Student: The target is a DUF3240 domain-containing protein from Haliea: MDELLVIMVPRELHDEMVDALMSLPDVSGFTVAAVSGFSREHSRLSLAEQVEGSRRISRFEVLHAPTQRPSLLMALASVAGRDRLRYWVQPVLESGYIGSDAAKPTLE

The starting nanobody, numbered sequentially, is: EVQLQASGGGLVQAGGSLRLSCAASRSISSFRSMGWYRQAPGKQRELVASILRNGITIYPDSVKGRFAISRDNAENTVYLQMNSLKPEDTAVYYCNTFVSGGRIFWGQGTQVTVSS

Predicted complex (target, then binder):
């Protein structure tokens, strides 16, 4: 059974998070969405964010096998450093490719 | 178009040290990350150390505190200093790089064998 890791990454750490995830050999891919974060705590907002009243966030979604979760969390911690990044892991009932066959094209 | 040459493997006794080198065929200053990976017989390939463009380093718990990755932009080389080696560190070690445009290039493996 696969899992979905969701993590809220401040915009300034976007490239670092991409680089970190790409360094993990077991990660087949991930998606990123730009979102705005809202909270009652304003201490982490940049000047531009203070004007907007929201935090600029990259939401990463990483489908993975449960055995990969420790590697994912290790990479996230390395990127976060002293920052505390909100994340959660969701169970995935089923994952796959619509319309695919079992074989990949050969390069013979 | 990036050629990577890994070297520095060999046989060492437990508790010993080795330094692996990964020389790139061109400047590494623009690479997004460089990393070391290992694969032992019967096991999956695993990350050993990665260094990102901004200097962030990533280590799994199995090597944290014992291994150190570093880069030398003037030499176009990435190093892995391996200290306090254990028999469990025996594997073929590979380096790679992640470059702009999303491409990944791998070097040839170098064997590290740690005897008890």
């Amino acid at each position: 059974m696969d899992e979905l890791l969701v993590i809220m990454v401040p915009r300034e750490l976007h490239d670092e998070m991409v680089d970190a995830l790409m360094s993990l050999p077991d990660v087949s891919g991930f998606t990123v969405a730009a979102v705005s974060g809202f909270s009652r705590e304003h201490s982490r907002l940049s000047l531009a964010e203070q004007v907007e009243g929201s935090r600029r966030i990259s939401r990463f979604e990483v489908l993975h096998a449960p055995t990969q979760r420790p590697s994912l969390l290790m990479a996230l911690a390395s990127v976060a450093g002293r920052d505390r990044l909100r994340y959660w892991v969701q169970p995935v009932l089923e994952s796959g490719y619509i319309g695919s066959d079992a074989a990949k094209p050969t390069l013979e | 178009e990036v050629q990577l040459q890994a070297s520095g493997g060999g046989l060492v006794q437990a508790g010993g040290s080795l330094r692996l080198s990964c020389a790139a065929s061109r400047s590494i200053s623009s690479f997004r990350s460089m990393g070391w990976y290992r694969q032992a017989p019967g096991k999956q390939r695993e990350l050993v150390a990665s260094i990102l463009r901004n200097g962030i380093t990533i280590y799994p718990d199995s090597v944290k505190g014992r291994f150190a990755i570093s880069r030398d932009n003037a030499e176009n080389t990435v190093y892995l200093q391996m200290n306090s080696l254990k028999p469990e560190d025996t594997a073929v070690y590979y380096c790679n790089t992640f470059v702009s445009g999303g491409r990944i290039f791998w070097g040839q493996g170098t064997q590290v064998t740690v005897s008890s």

Where do they meet?

Tutor: At the target's helical residues Glu16, Val18, Asp19, Ala20, Met22, Ser23, Met74, Ala75, Ser78 and Val79, and loop residues Leu24 and Pro25. The binder contributes all three CDRs, plus framework Tyr37 against target Ser23 and Pro25. Every structure and effect here comes from a model's prediction of the interface, not from measurement.

Student: Take the binder replacements p.Arg32Glu, p.Leu52Phe and p.Tyr59Ser. In CDR1, Arg32 forms a salt bridge with target Asp19. In CDR2, Leu52 lies against target Glu16, Asp19 and Ala20, while Tyr59 grazes Met74.

Tutor: This variant is computed to be strongly unfavorable, with no reliable pose. Glutamate may repel Asp19, though the replacements cannot be judged separately.

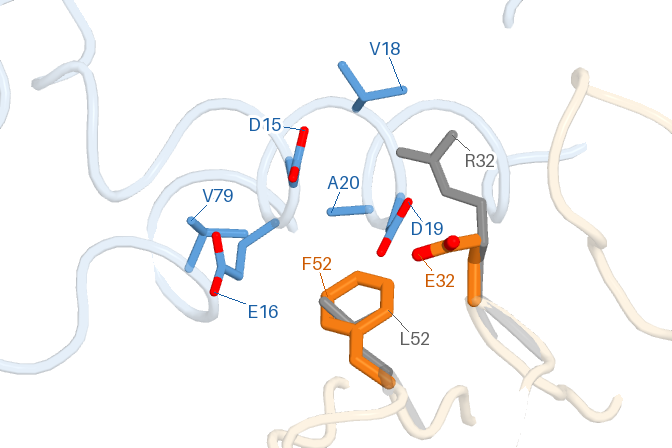
Replacements p.Leu52Phe and p.Arg32Glu are overlaid on the starting pose near Glu16, Asp19 and Ala20, with old side chains gray, new ones orange and target residues blue. These views use one predicted model apiece and draw its polar contacts as dashes; the description keeps to bonds found in a majority of the models.

Student: What about p.Leu52Asn and p.Tyr59Ile with p.Ile104Leu, where CDR3's Ile104 brushes target Met22?

Tutor: Against the starting design, they are computed to be very unfavorable, and placement is uncertain. Polar asparagine may poorly replace leucine's packing over Ala20.

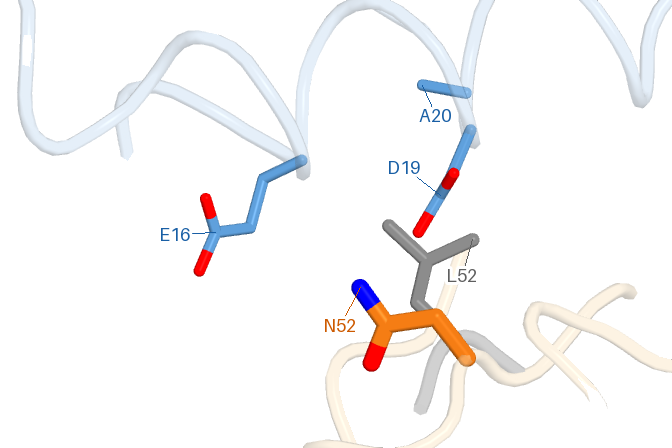
Replacement p.Leu52Asn is overlaid on the starting pose beside target Glu16, Asp19 and Ala20.

Student: And p.Tyr59Arg alone, at that marginal contact with Met74?

Tutor: It is computed to be neutral and is not kept. Arginine also only skims Met74, suggesting a peripheral position. Binder Ser50 gains a hydrogen bond to target Ser23, and Ile58 reaches Ala75, without evident benefit.

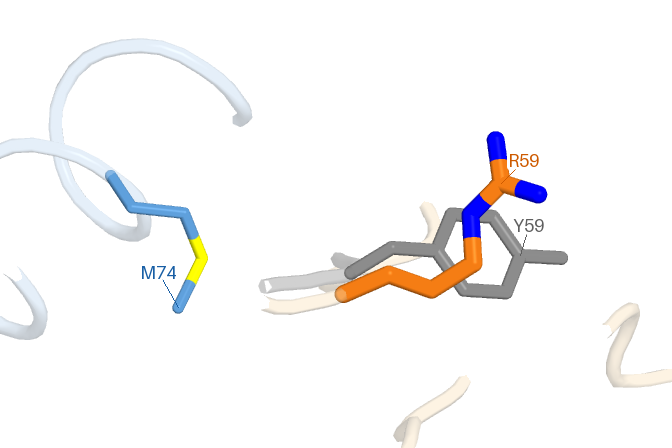
Replacement p.Tyr59Arg is shown with target Met74.

Student: Consider p.Leu52Ile, p.Arg53Gln and p.Ile56Tyr in CDR2. Arg53 pairs with target Asp19, and Ile56 contacts Glu16 and Ser78.

Tutor: The combination is computed to be highly unfavorable, leaving no trustworthy pose. Altered branching, lost charge or added bulk could each be responsible.

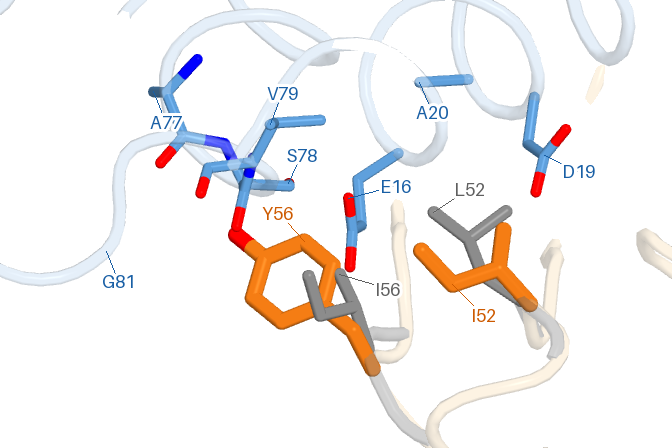
Replacements p.Leu52Ile and p.Ile56Tyr are overlaid on the starting pose near target Glu16, Ala20 and Ser78.

Student: CDR2's Asn54 touches target Glu16 and hydrogen-bonds to it. How does p.Asn54Ser fare?

Tutor: It is computed to be favorable and becomes the running best. Serine keeps the contact but loses the hydrogen bond, so the contacts don't explain the gain. Perhaps the smaller residue suits this loop.

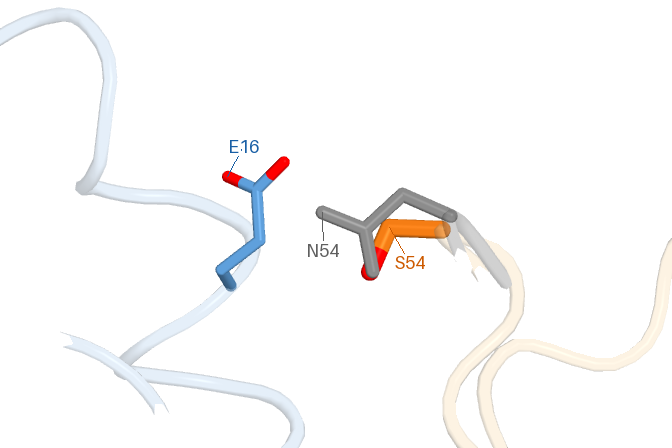
Replacement p.Asn54Ser is shown with target Glu16.

Student: Then p.Ile58Leu? That CDR2 isoleucine rests on target Ala20, Met74 and Ser78.

Tutor: This is computed to be favorable and joins Ser54 in the running best. Leucine keeps Ala20 and Met74 but leaves Ser78, while binder Ser50 hydrogen-bonds to Ser23. That bond also appeared in the neutral variant, so leucine's fit against the nonpolar pair seems the likelier reason.

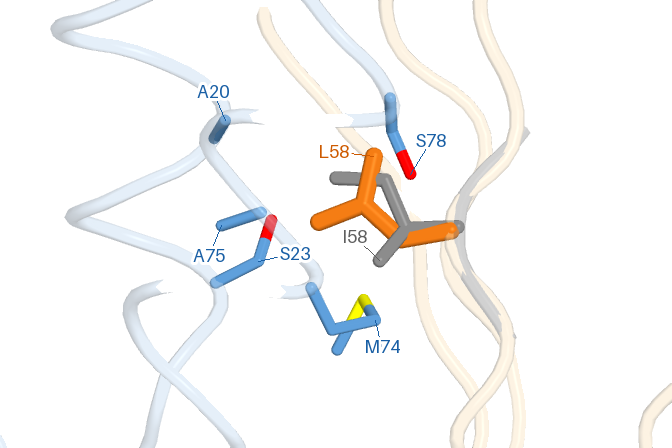
Replacement p.Ile58Leu is shown among target Ala20, Met74 and Ser78.

Student: Suppose p.Ser33Arg, p.Ser54Asn and p.Ile56Gly come together. CDR1's Ser33 lightly touches target Asp19 and Ser23; the others contact Glu16, with Ile56 also meeting Ser78.

Tutor: The result is computed to be strongly unfavorable, without a dependable pose. Arginine may crowd the helix, glycine removes a packing side chain, and asparagine undoes an earlier gain.

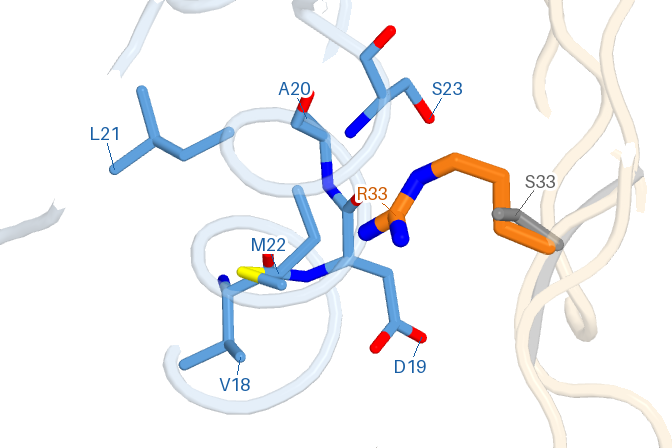
Replacement p.Ser33Arg is overlaid on the earlier pose near target Asp19, Met22 and Ser23.

Student: What does p.Ser50Arg do to CDR2's hydrogen bond with target Ser23?

Tutor: The replacement is computed to be very unfavorable. Arginine touches Ser23 without that bond, while binder Tyr37 loses its packing against Ser23 and Phe98 leaves Asp19. The long side chain probably displaces its neighbors.

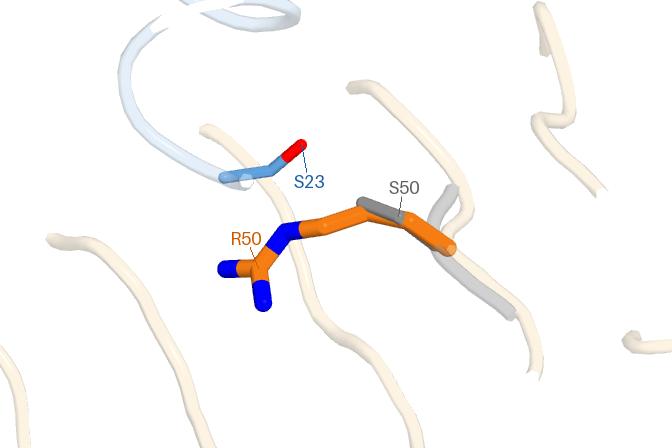
Replacement p.Ser50Arg is shown with target Ser23.

Student: How about p.Ser50Asn, p.Thr57Leu and p.Phe98Met? CDR2's Thr57 grazes target Ser78, and CDR3's Phe98 lies against Asp19 and Met22.

Tutor: Together they are computed to be favorable, and all enter the running best. Asn50 packs against Ser23, Leu57's backbone hydrogen-bonds to Ser78, and Met98 keeps phenylalanine's partners. The backbone bond may help, but no replacement can take individual credit.

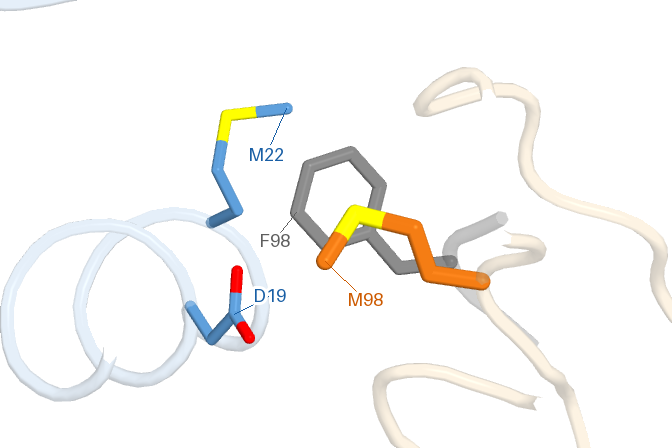
Replacement p.Phe98Met is shown with target Asp19 and Met22.

Student: Take p.Leu52Phe, p.Ile56Val and p.Leu58Phe. Leu52 now covers target Asp19 and Ala20, Ile56 spans Glu16 and Ser78, and Leu58 meets Ala20 and Met74.

Tutor: This set is computed to be highly unfavorable, and the binder cannot be placed reliably. Aromatic rings converging on Ala20 may be too bulky.

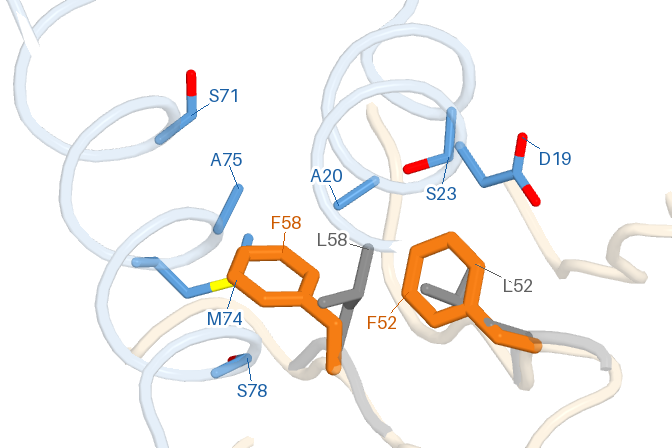
Replacements p.Leu52Phe and p.Leu58Phe are overlaid on the earlier pose around target Asp19, Ala20 and Met74.

Student: And p.Arg32Thr, p.Ser54Asn and p.Gly102Asp? Arg32 still pairs with target Asp19, Ser54 contacts Glu16, and CDR3's Gly102 brushes Met22.

Tutor: They are computed to be strongly unfavorable. Thr32 touches Asp19 without a salt bridge, while Asn54 and Asp102 make only glancing contacts. Hydrogen bonding to Ser23 shifts from binder Tyr37 to Asn50. The missing charge pair is a plausible cause.

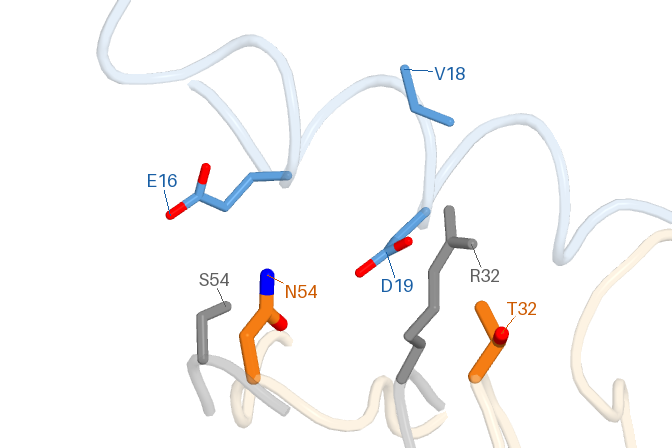
Replacements p.Arg32Thr and p.Ser54Asn are shown with target Glu16, Val18 and Asp19.

Student: What of p.Arg32Leu alone, opposite Asp19?

Tutor: Even alone, it is computed to be very unfavorable, with no credible pose. Leucine offers packing but no charge, suggesting that Asp19 needs a positive partner here.

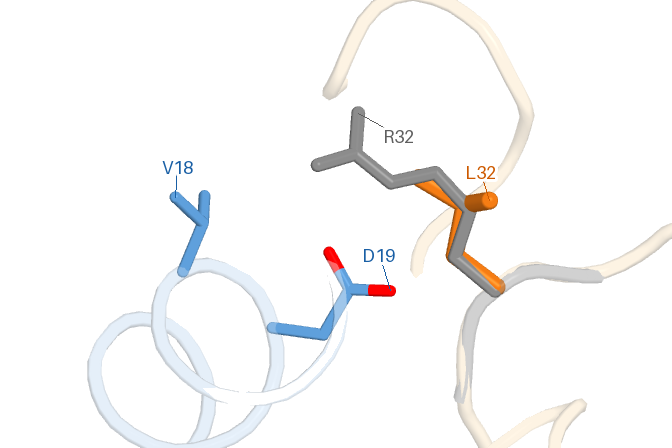
Replacement p.Arg32Leu is overlaid on the earlier pose beside target Val18 and Asp19.

Student: Consider p.Arg32Tyr, p.Leu57Glu and p.Gly102Ala, where the old residues supply the Asp19 salt bridge, the Ser78 backbone bond and a slight Met22 contact.

Tutor: This variant is computed to be highly unfavorable. Each new residue merely grazes its target partner, and binder Leu58 leaves Ala20. Binder Asn50 gains hydrogen bonds to Ser23, which apparently cannot offset those losses.

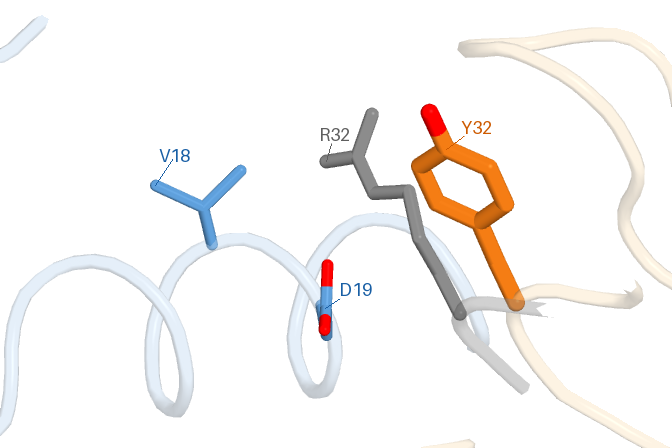
Replacement p.Arg32Tyr is shown with target Val18 and Asp19.

Student: Asn50 sits against target Ser23. What about p.Asn50His?

Tutor: That is computed to be unfavorable. Histidine hydrogen-bonds to Ser23's backbone, binder Ser33 also bonds to Ser23, and Trp106 reaches target Pro25. Yet Tyr37 loses its packing against Ser23 and Leu58 leaves Ala20. As with arginine, extra bulk seems to disturb the neighbors.

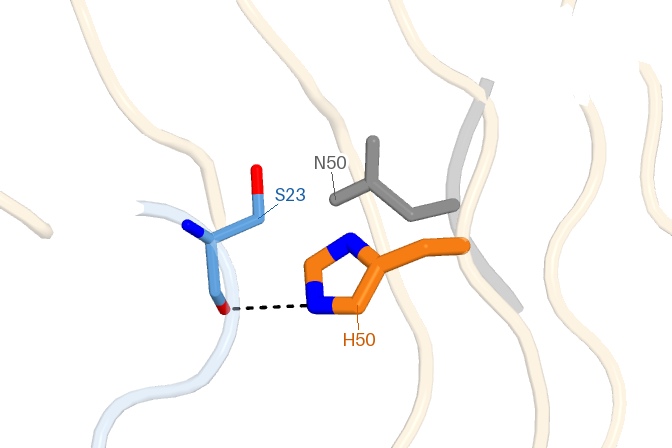
Replacement p.Asn50His is shown with target Ser23.

Student: How do p.Arg32Phe, p.Gly102Ala and p.Ile104Gln fare, changing Asp19's partner and the residues skimming Met22?

Tutor: They are computed to be strongly unfavorable, and the pose is unreliable. Losing arginine's charge could suffice, though the CDR3 replacements may contribute.

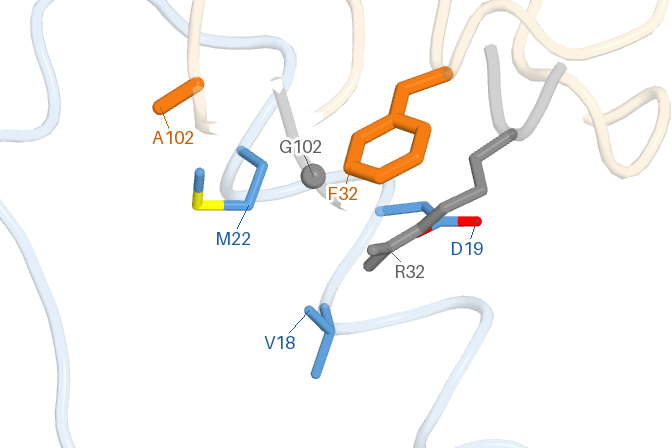
Replacements p.Arg32Phe and p.Gly102Ala are shown with target Val18, Asp19 and Met22.

Student: Take p.Asn50Ser, p.Ile56Leu and p.Met98Tyr. Asn50 contacts target Ser23, Ile56 contacts Glu16 and Ser78, and Met98 contacts Asp19 and Met22.

Tutor: The combination is computed to be unfavorable. Leu56 adds Val79 and binder Ser54 hydrogen-bonds to Glu16, but Ser50 hardly reaches Ser23, Tyr98 loses Asp19, and Leu57's backbone bond disappears. The losses presumably outweigh the gains.

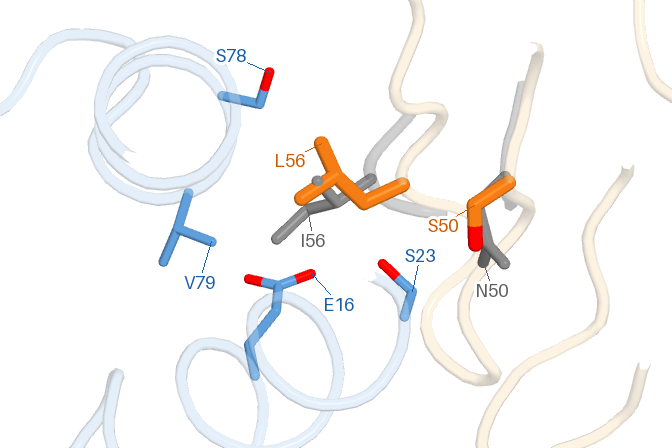
Replacements p.Ile56Leu and p.Asn50Ser are shown with target Glu16, Ser23, Ser78 and Val79.

Student: And p.Arg32Tyr by itself, at the Asp19 salt bridge?

Tutor: It is computed to be very unfavorable. Tyrosine scarcely touches Asp19, and binder Tyr37 and Leu58 lose packing against Ser23 and Ala20, respectively. Binder Arg53 forms a salt bridge with Asp19 without rescuing the design, so the charge's location seems to matter.

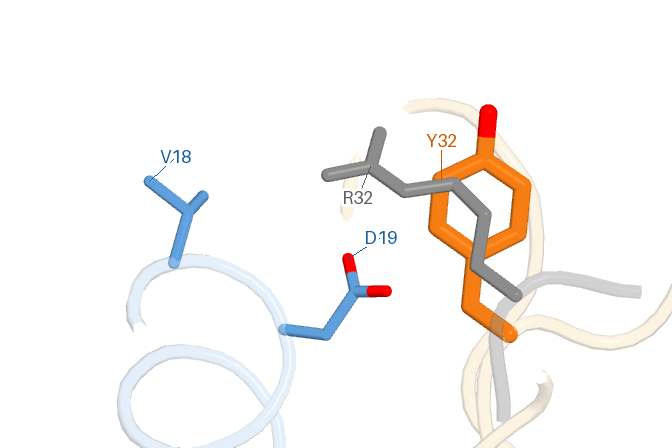
Replacement p.Arg32Tyr is shown beside target Val18 and Asp19.

Student: Which design is best overall?

Tutor: The one carrying p.Ser50Asn, p.Asn54Ser, p.Thr57Leu, p.Ile58Leu and p.Phe98Met. It is computed to be far more favorable than the start, with a confidently predicted interface.

Its sequence is: EVQLQASGGGLVQAGGSLRLSCAASRSISSFRSMGWYRQAPGKQRELVANILRSGILLYPDSVKGRFAISRDNAENTVYLQMNSLKPEDTAVYYCNTMVSGGRIFWGQGTQVTVSS

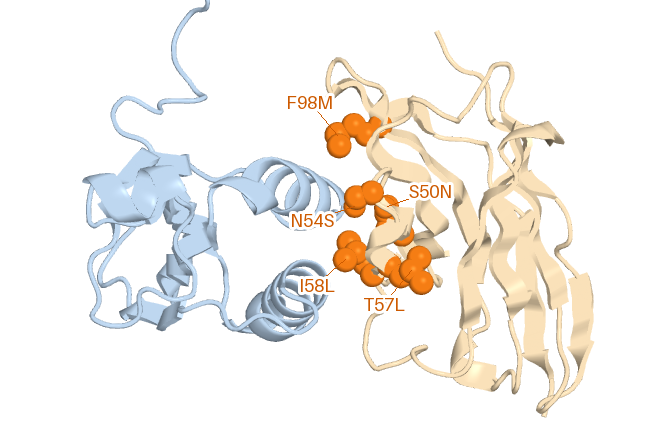
The whole final complex shows the target in pale blue, the binder in pale orange and side chains differing from the start as orange spheres.

Student: What does this target want from a binder?

Tutor: Most clearly, the predictions favor arginine at binder position 32, paired with target Asp19. They favor leucine at 58 against Ala20 and Met74, and compact polar residues at 54 and 50: serine beside Glu16, and asparagine beside Ser23, leaving room for Tyr37. Leu57, with its backbone bond to Ser78, and Met98, over Asp19 and Met22, are supported only together with Asn50. Aliphatic Leu52 and Ile56 seem worth keeping, though neither is replaced alone.

The predictions argue against neutral or acidic residues at 32, bulky ones at 50 and, less certainly, aromatics crowding Ala20. They give little reward to extra hydrogen bonds that come at the cost of the Arg32 salt bridge or the surrounding packing.